Mutational analysis of an antibody Fv designed against a Burkholderiales HMA domain-containing protein

Target, an HMA domain-containing protein from Burkholderiales: MQEQFKVEGMSCQHCVKAVTQAIQDLDPDAQVKIDLPSGRVDVSAASPREEIRQAIQEAGYQAA

Starting Fv: VH: QVQLVQSGAEVVKPGASVKVSCKASGYAFGGNVIHWVRQAPGQGLEWIGSIHTINGNTNYAQKFQGRATLTVDTSISTAYMELSRLRSDDTAVYYCTRRYYGDGESPFVWGKGTTVTVSS VL: DIVMTQTPLSLSVTPGQPASISCKSSQSLDLYNRKNRVSWYLQKPGQSPQSLIYKASTRASGVPDRFSGSGSGTDFTLKISRVEAEDVGVYYCGQLHNLTLTFGSGTKVEIK

Predicted structure:
Amino acid sequence: MQEQFKVEGMSCQHCVKAVTQAIQDLDPDAQVKIDLPSGRVDVSAASPREEIRQAIQEAGYQAA
Amino acid sequence: QVQLVQSGAEVVKPGASVKVSCKASGYAFGGNVIHWVRQAPGQGLEWIGSIHTINGNTNYAQKFQGRATLTVDTSISTAYMELSRLRSDDTAVYYCTRRYYGDGESPFVWGKGTTVTVSS
Amino acid sequence: DIVMTQTPLSLSVTPGQPASISCKSSQSLDLYNRKNRVSWYLQKPGQSPQSLIYKASTRASGVPDRFSGSGSGTDFTLKISRVEAEDVGVYYCGQLHNLTLTFGSGTKVEIK
């Protein structure tokens, strides 16, 4: 599945790594692309959108 | 790397309130979910609640709903837990903890605890 | 809320012998069990809890390989292949779901 999120709270490269890792902790085969200036996060994963959104939020970021 | 530094021990009377702080040291307070957990003498770990630092949303264990208040001050990288209408059975060590993402790892990091003693 | 049922409540172990601690959740952790939101903590005497295992089976940095975690769905296990004196303390399982963190009742491990 392909999912796209607008993620708030990412201000630095550590934040990018944290969001990426949180998604990959959920789904180790997930492919994650993050555009830091826009906060856009593109995810290719088997997990449903809501599960990916919850993983981002549990890592401490806000996903729409 | 990240350390959670908690405020000092408190001795308070029944019916009063206490406010415990938890300051994150390190690069960025950033996106964070801070959990508060207590441990009465000789007892296990009891979750109080959590606060999401970006959106301010809180979750409380039912037992603490209405008595616990979680807040954050992002300007000083500090989370707070306030517990009101204290009773003797609120005597415990109060911990903050968070999941820390770094270097391919994501373990929980724990504060050292704040002892709160409720004594008449 | 998800309840974590931890057994046994205490273990008295001869040094060098194995130990096994069980934790059972009241419901499967989400529809997609791939999340593995279970952690194990060790609280040594007089200390705060410390992460031992996270994601059900991943050892935290610095944790010896005699510790292993396993399980899925509702059933999770911590094993110590050879108990040593420094392993004394209280072990807790915990799980994180929907920003809520819950713990088992703890297992006290002693050397006999």

Binder residues are marked VH or VL and numbered sequentially along each chain; unmarked residues belong to the target. All structures and binding effects described here are computed, not measured.

The site spans a helical stretch from H14 to D25, another carrying E51, Q54, Q57 and E58, and loops containing G9, P48 and G60 to Q62. Initially, the second VH binding loop covers G60 to Q62, the third lies along H14 to D25, and VL faces mainly E51 to E58. Each variant is compared with the parent sequence, the best design at that point.

The affinity prediction for VH V33P/N55P is a decline from the parent sequence. VH V33 packs against E58, which proline only grazes, and VH P55 lacks the amide that hydrogen-bonds to Q62. Neighbouring bonds to the G60 and Y61 backbone also disappear, suggesting that the rigid prolines shift these loops.

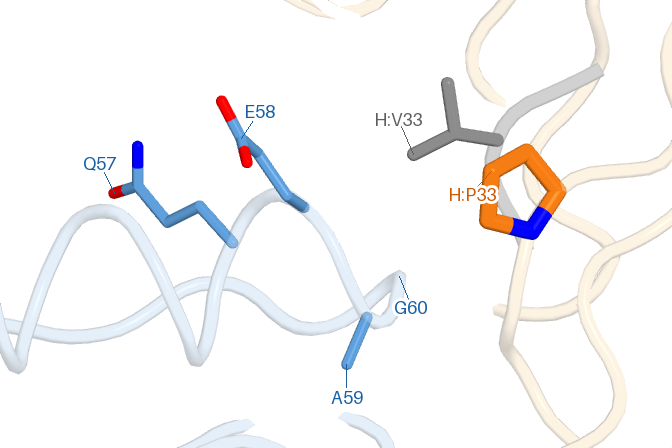
VH V33P near target Q57 to G60, with the old side chain in gray, the new one in orange and target residues in blue. In every panel, a dashed line is a polar contact in that particular model; the text goes by what most predictions agree on, which may be fewer bonds.

For VH Y100L with VL Y32R, the predicted outcome is a large loss of affinity. VH Y100 only brushes H14, whereas VL Y32 lies against P48 and E51. Arginine might pair with E51 but gives up the ring that covers the proline. The variant cannot be placed reliably, so this explanation is tentative.

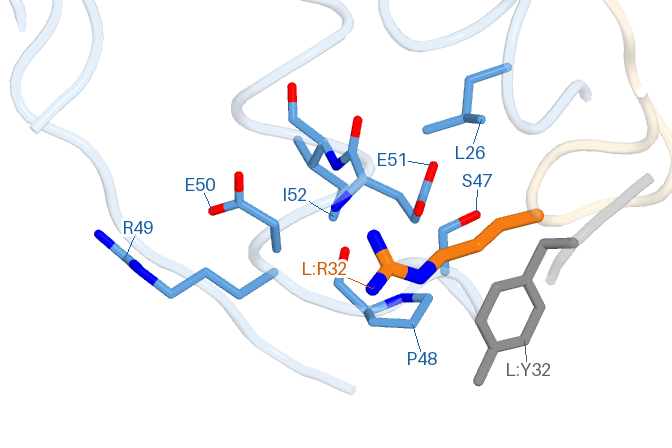
VL Y32R, overlaid on the parent pose, near target L26, P48 and E51.

If the binder is given VH V33Y/H52I, it will likely bind much worse. Tyrosine adds bulk where valine meets E58, and isoleucine cannot make the hydrogen bonds of VH H52 to the Q57 and Y61 backbone. No dependable model of the complex emerges to separate these effects.

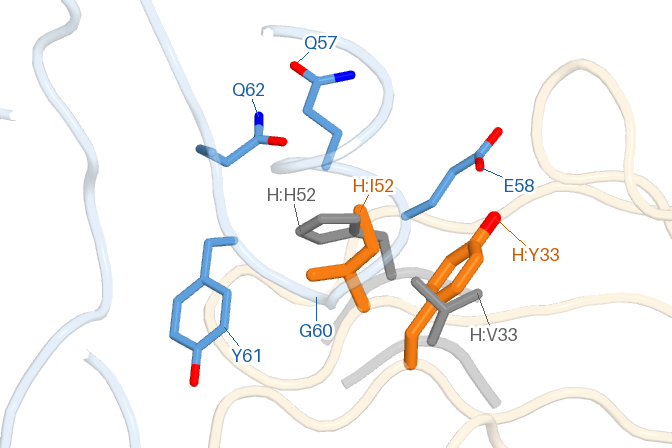
VH V33Y/H52I near target Q57, E58 and G60 to Q62.

VH Y101R with VL L96G leaves the Fv a far weaker predicted binder. VH Y101 rests on A18, Q21, A22 and A59, an alanine-rich patch that probably suits a ring better than a charge. Glycine removes the side chain with which VL L96 touches E58. The variant's position on the target is uncertain.

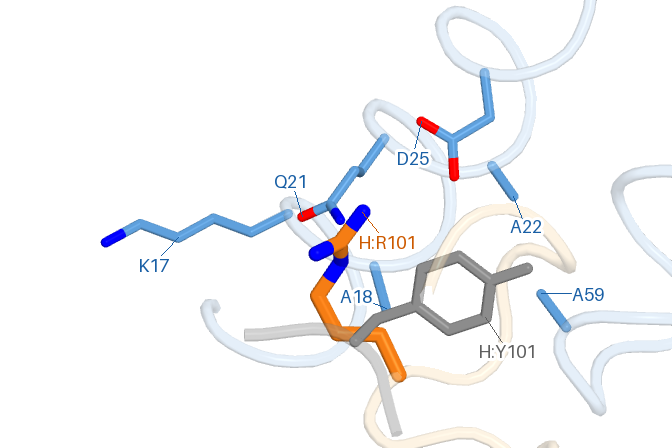
VH Y101R, overlaid on the parent pose, near target A18, Q21, A22 and A59.

The variant VH G104I with VL N98D is predicted to be strongly affinity-lowering. VH G104 lies just within reach of Q21, while VL N98 hydrogen-bonds to Q54 and, through its backbone, to E58. The binding geometry is unresolved, but aspartate could be repelled by E58, and isoleucine could strain a loop built around glycine.

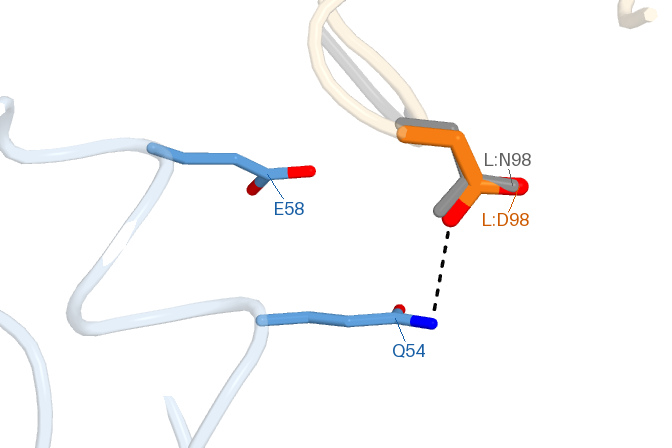
VL N98D near target Q54 and E58.

Against the parent sequence, the modelled binding of VL H97Y/T100I is judged better. VL H97 has only marginal contact with Q54 and E58, whereas the longer tyrosine packs against Q54 and hydrogen-bonds to E51. VL position 100 makes no persistent contact with either side chain, so tyrosine is the likelier contributor, although it is not tested alone. Both mutations enter the parent sequence.

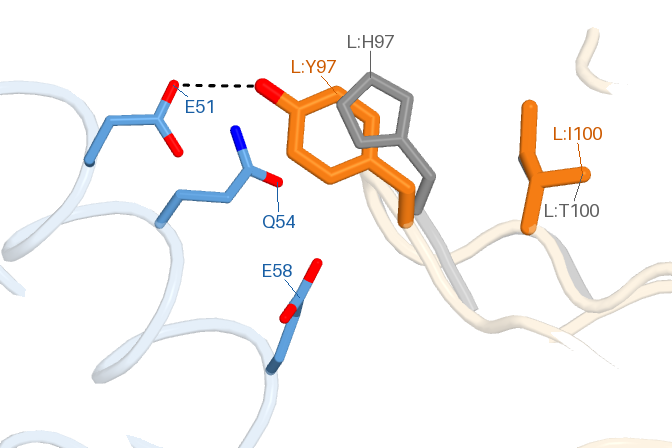
VL H97Y/T100I near target E51, Q54 and E58.

The affinity prediction for VH H52I with VL L96R is an improvement over the parent sequence. VL L96, by now only grazing E58, becomes an arginine that forms a salt bridge with it. VH I52 gives up histidine's hydrogen bonds and packs against Q57 and G60. VH N57 gains a bond to Q62 and VH R99 one to the E58 backbone, plausibly offsetting lost bonds to G60 and Q21 and the approach of VH E105 to the like-charged D25. Both mutations are carried forward. The earlier decline with VH H52I may therefore reflect its partner, VH V33Y, or the absence of the present VL mutations.

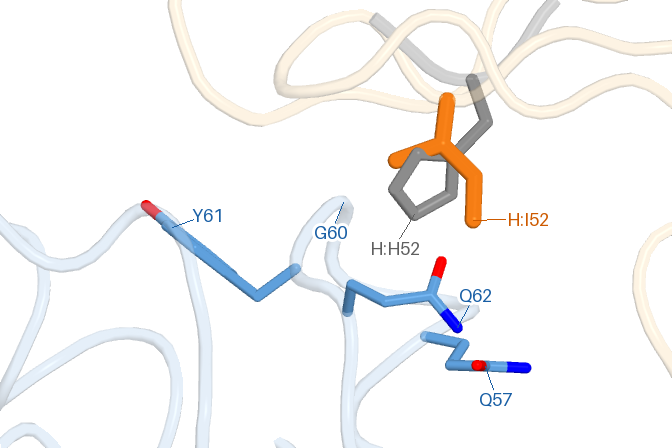
VH H52I near target Q57 and G60 to Q62.

For VH D103E/G104A, the predicted outcome is essentially no change in affinity. The longer glutamate loses the salt bridge from VH D103 to K17, while alanine adds packing against Q21 and A22 where glycine had little contact. These effects may cancel, and the parent sequence is retained.

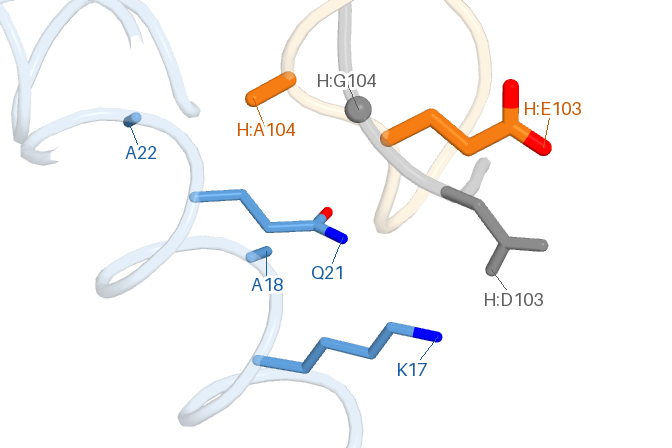
VH D103E/G104A near target K17, A18, Q21 and A22.

Given VH V33K with VL N98Y, the Fv will likely bind much worse. Lysine forms no salt bridge with E58 and loses valine's packing there. VL Y98 still touches Q54 but lacks the backbone bond to E58. VL Y97 also loses Q54 and VH R99 its bond to the E58 backbone, suggesting that the larger residues disturb this cluster.

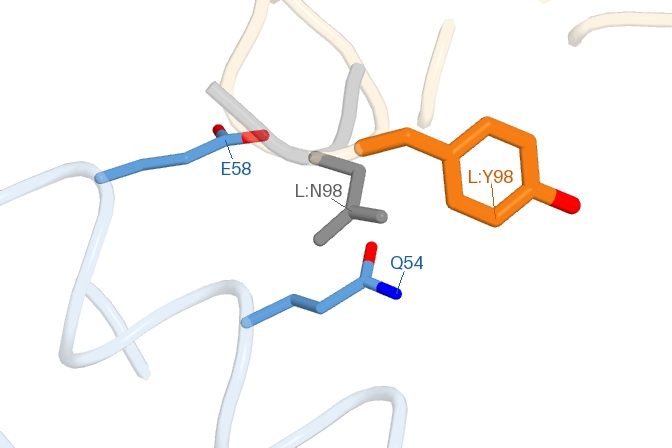
VL N98Y near target Q54 and E58.

VH I54Q with VL Y97H makes the Fv a weaker predicted binder. Glutamine keeps isoleucine's contact with G9 and adds Y61, but the return to histidine removes the VL Y97 hydrogen bonds to E51 and Q54. This supports a role for the tyrosine, although a cost from glutamine cannot be excluded.

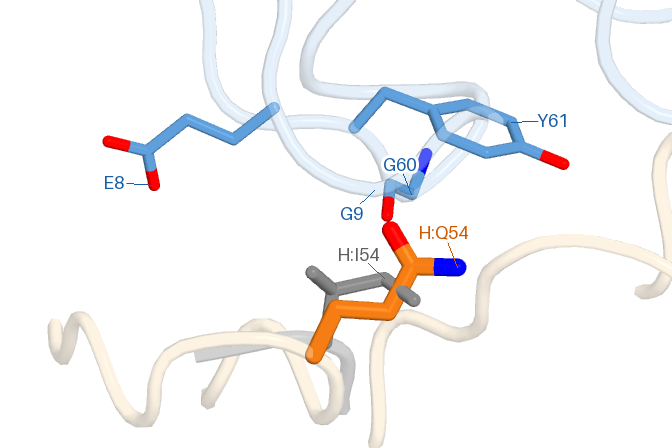
VH I54Q near target E8, G9, G60 and Y61.

The variant VH N32L with VL N98Q is predicted to be affinity-lowering. VH position 32 stays on the fringe of G60, and VL Q98 preserves asparagine's contacts with Q54 and E58. However, the adjacent VL Y97 loses its hold on Q54, perhaps displaced by the longer glutamine.

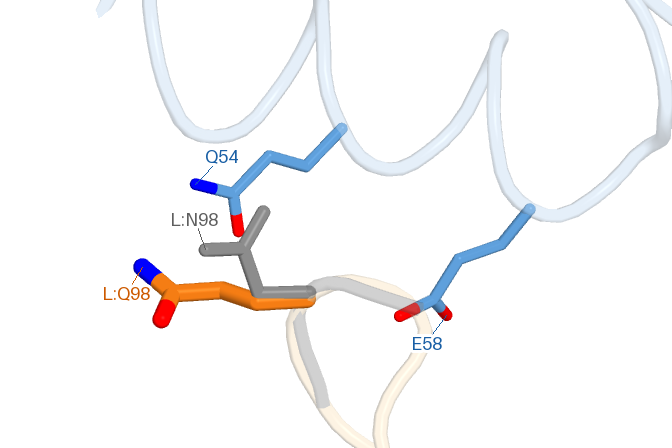
VL N98Q near target Q54 and E58.

The modelled binding of VH N32Q/Y101F is judged about equivalent to that of the parent sequence, which is kept. VH Q32, like asparagine, scarcely reaches the target. The ring at VH position 101 moves from H14 and A18 to A18 and A59, and the tyrosine hydroxyl appears dispensable.

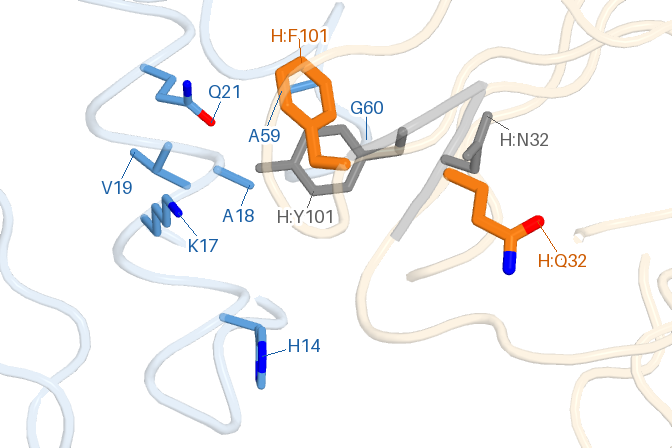
VH N32Q/Y101F near target H14, A18, A59 and G60.

The affinity prediction for VH V33W/D103N is a steep decline. Tryptophan bonds to the Q57 backbone but abandons valine's packing on E58, and neutral asparagine forfeits the K17 salt bridge. VH N55 and VH N57 release Q62, and VL L99 loses its backbone bond to E58. Because VH D103E lost the same bridge in a neutral variant, the bulky tryptophan is the more probable cause.

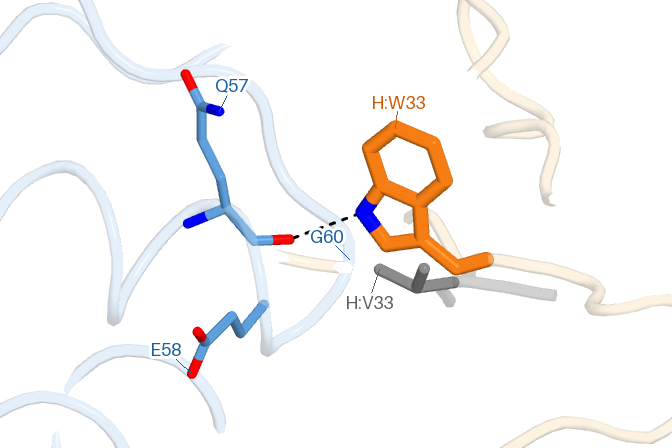
VH V33W near target Q57, E58 and G60.

For VH E105H with VL Y97K, a large loss of affinity is predicted. Histidine removes the negative charge near D25 and makes a backbone bond to Q21. Lysine, however, finds no lasting partner where tyrosine engaged E51 and Q54, and VH bonds to Q62 and E58 are lost. An acidic neighbourhood alone apparently does not make lysine a substitute for the ring.

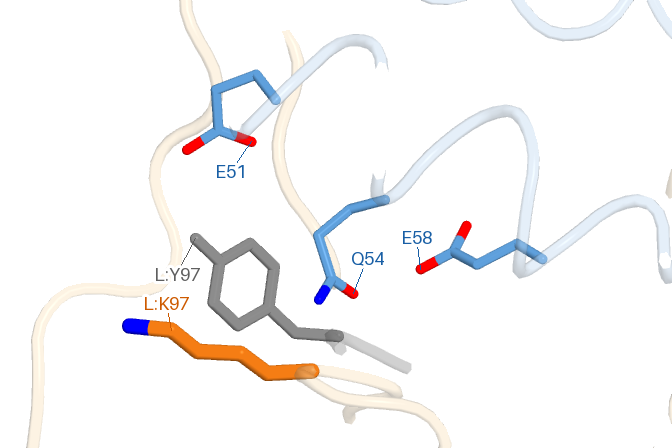
VL Y97K near target E51, Q54 and E58.

With VH Y101F and VL N36I, the Fv will likely bind much as before. Phenylalanine leaves H14 and covers A18, Q21, A22 and A59, while isoleucine packs against D25 and L26, where asparagine only skimmed D25. New polar contacts with Q21 and D25 may be balanced by lost VH bonds to Q62 and E58. Neither mutation is adopted.

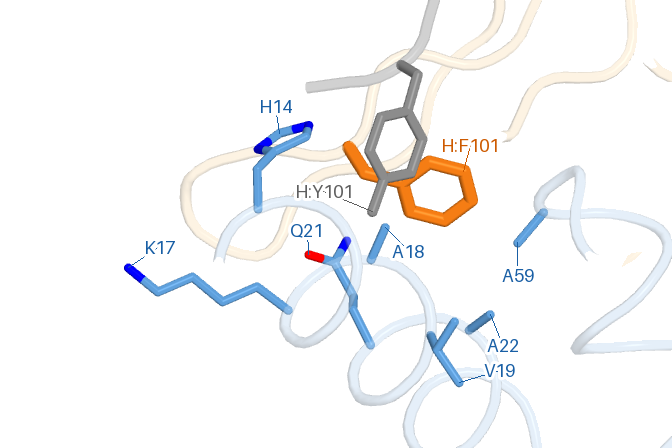
VH Y101F near target H14, A18, Q21, A22 and A59.

VL R34Y/L99I leaves the Fv a much weaker predicted binder. Tyrosine still contacts E51, but with a hydrogen bond and packing in place of arginine's salt bridge. Isoleucine, which branches closer to the backbone, loses leucine's close fit against Q57 and E58 and its backbone bond to E58. Either change could be responsible.

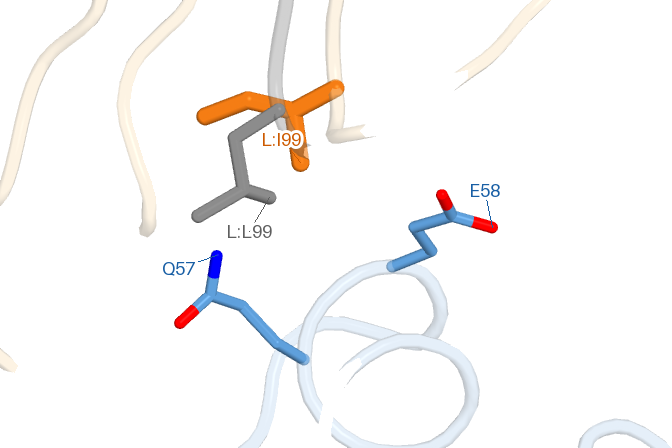
VL L99I near target Q57 and E58.

The variant VH G31D with VL N36T is predicted to be strongly affinity-lowering. Aspartate packs against Y61, which glycine only approached, and threonine remains as peripheral to D25 as asparagine was. VH V33 loses its packing on E58, but these modest changes do not readily explain so large a decline.

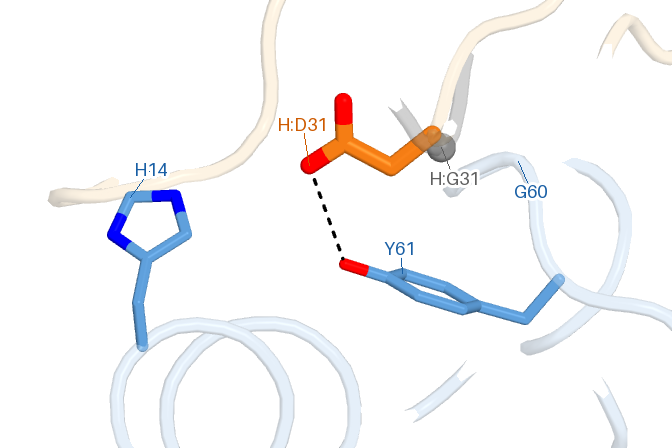
VH G31D near target H14, G60 and Y61.

The modelled binding of VH G31F with VL R96P is judged far worse than that of the parent sequence. Phenylalanine adds bulk beside A59 to Y61, and proline removes the charge that pairs with E58 while constraining its loop. Both are plausible liabilities, but the modelled complex is too uncertain to distinguish them.

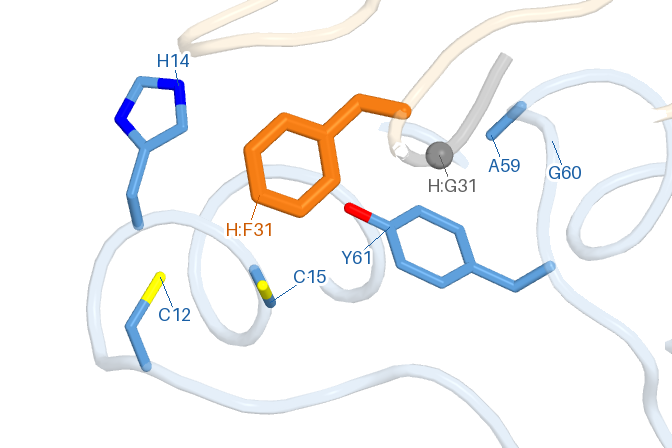
VH G31F near target H14 and A59 to Y61.

The best design carries VH H52I and VL L96R/H97Y/T100I. It is predicted to bind far better than the starting Fv, with moderate confidence in the modelled interface.

Final Fv: VH: QVQLVQSGAEVVKPGASVKVSCKASGYAFGGNVIHWVRQAPGQGLEWIGSIITINGNTNYAQKFQGRATLTVDTSISTAYMELSRLRSDDTAVYYCTRRYYGDGESPFVWGKGTTVTVSS VL: DIVMTQTPLSLSVTPGQPASISCKSSQSLDLYNRKNRVSWYLQKPGQSPQSLIYKASTRASGVPDRFSGSGSGTDFTLKISRVEAEDVGVYYCGQRYNLILTFGSGTKVEIK

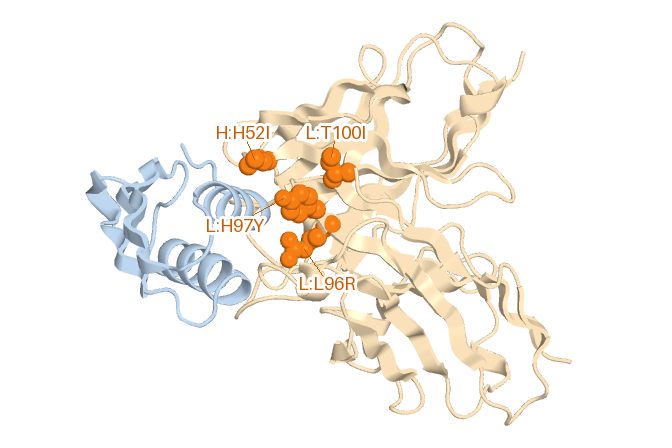
The final complex, with the target in pale blue, the binder in pale orange and side chains that differ from the start as orange spheres.

The predictions favor an interface centred on target E51, Q54, Q57 and E58. Arginines at VL 96 and VH 99 pair with E58, while E51 takes an arginine at VL 34 and a tyrosine at VL 97 that also engages Q54. A compact valine at VH 33, asparagine at VL 98 and leucine at VL 99 fit around this cluster. Further out, the modelled interface uses isoleucine at VH 52 against Q57 and G60, asparagines at VH 55 and 57 for Q62, tyrosine at VL 32 over P48, and either tyrosine or phenylalanine at VH 101 over A18.

The predictions argue against bulky, charged or proline residues at VH 33, larger or acidic residues at VL 98, giving up the VL 97 tyrosine or VL 96 arginine, and replacing the glycine at VH 31. Because every variant combines two mutations, these preferences remain inferences, best supported where several variants agree.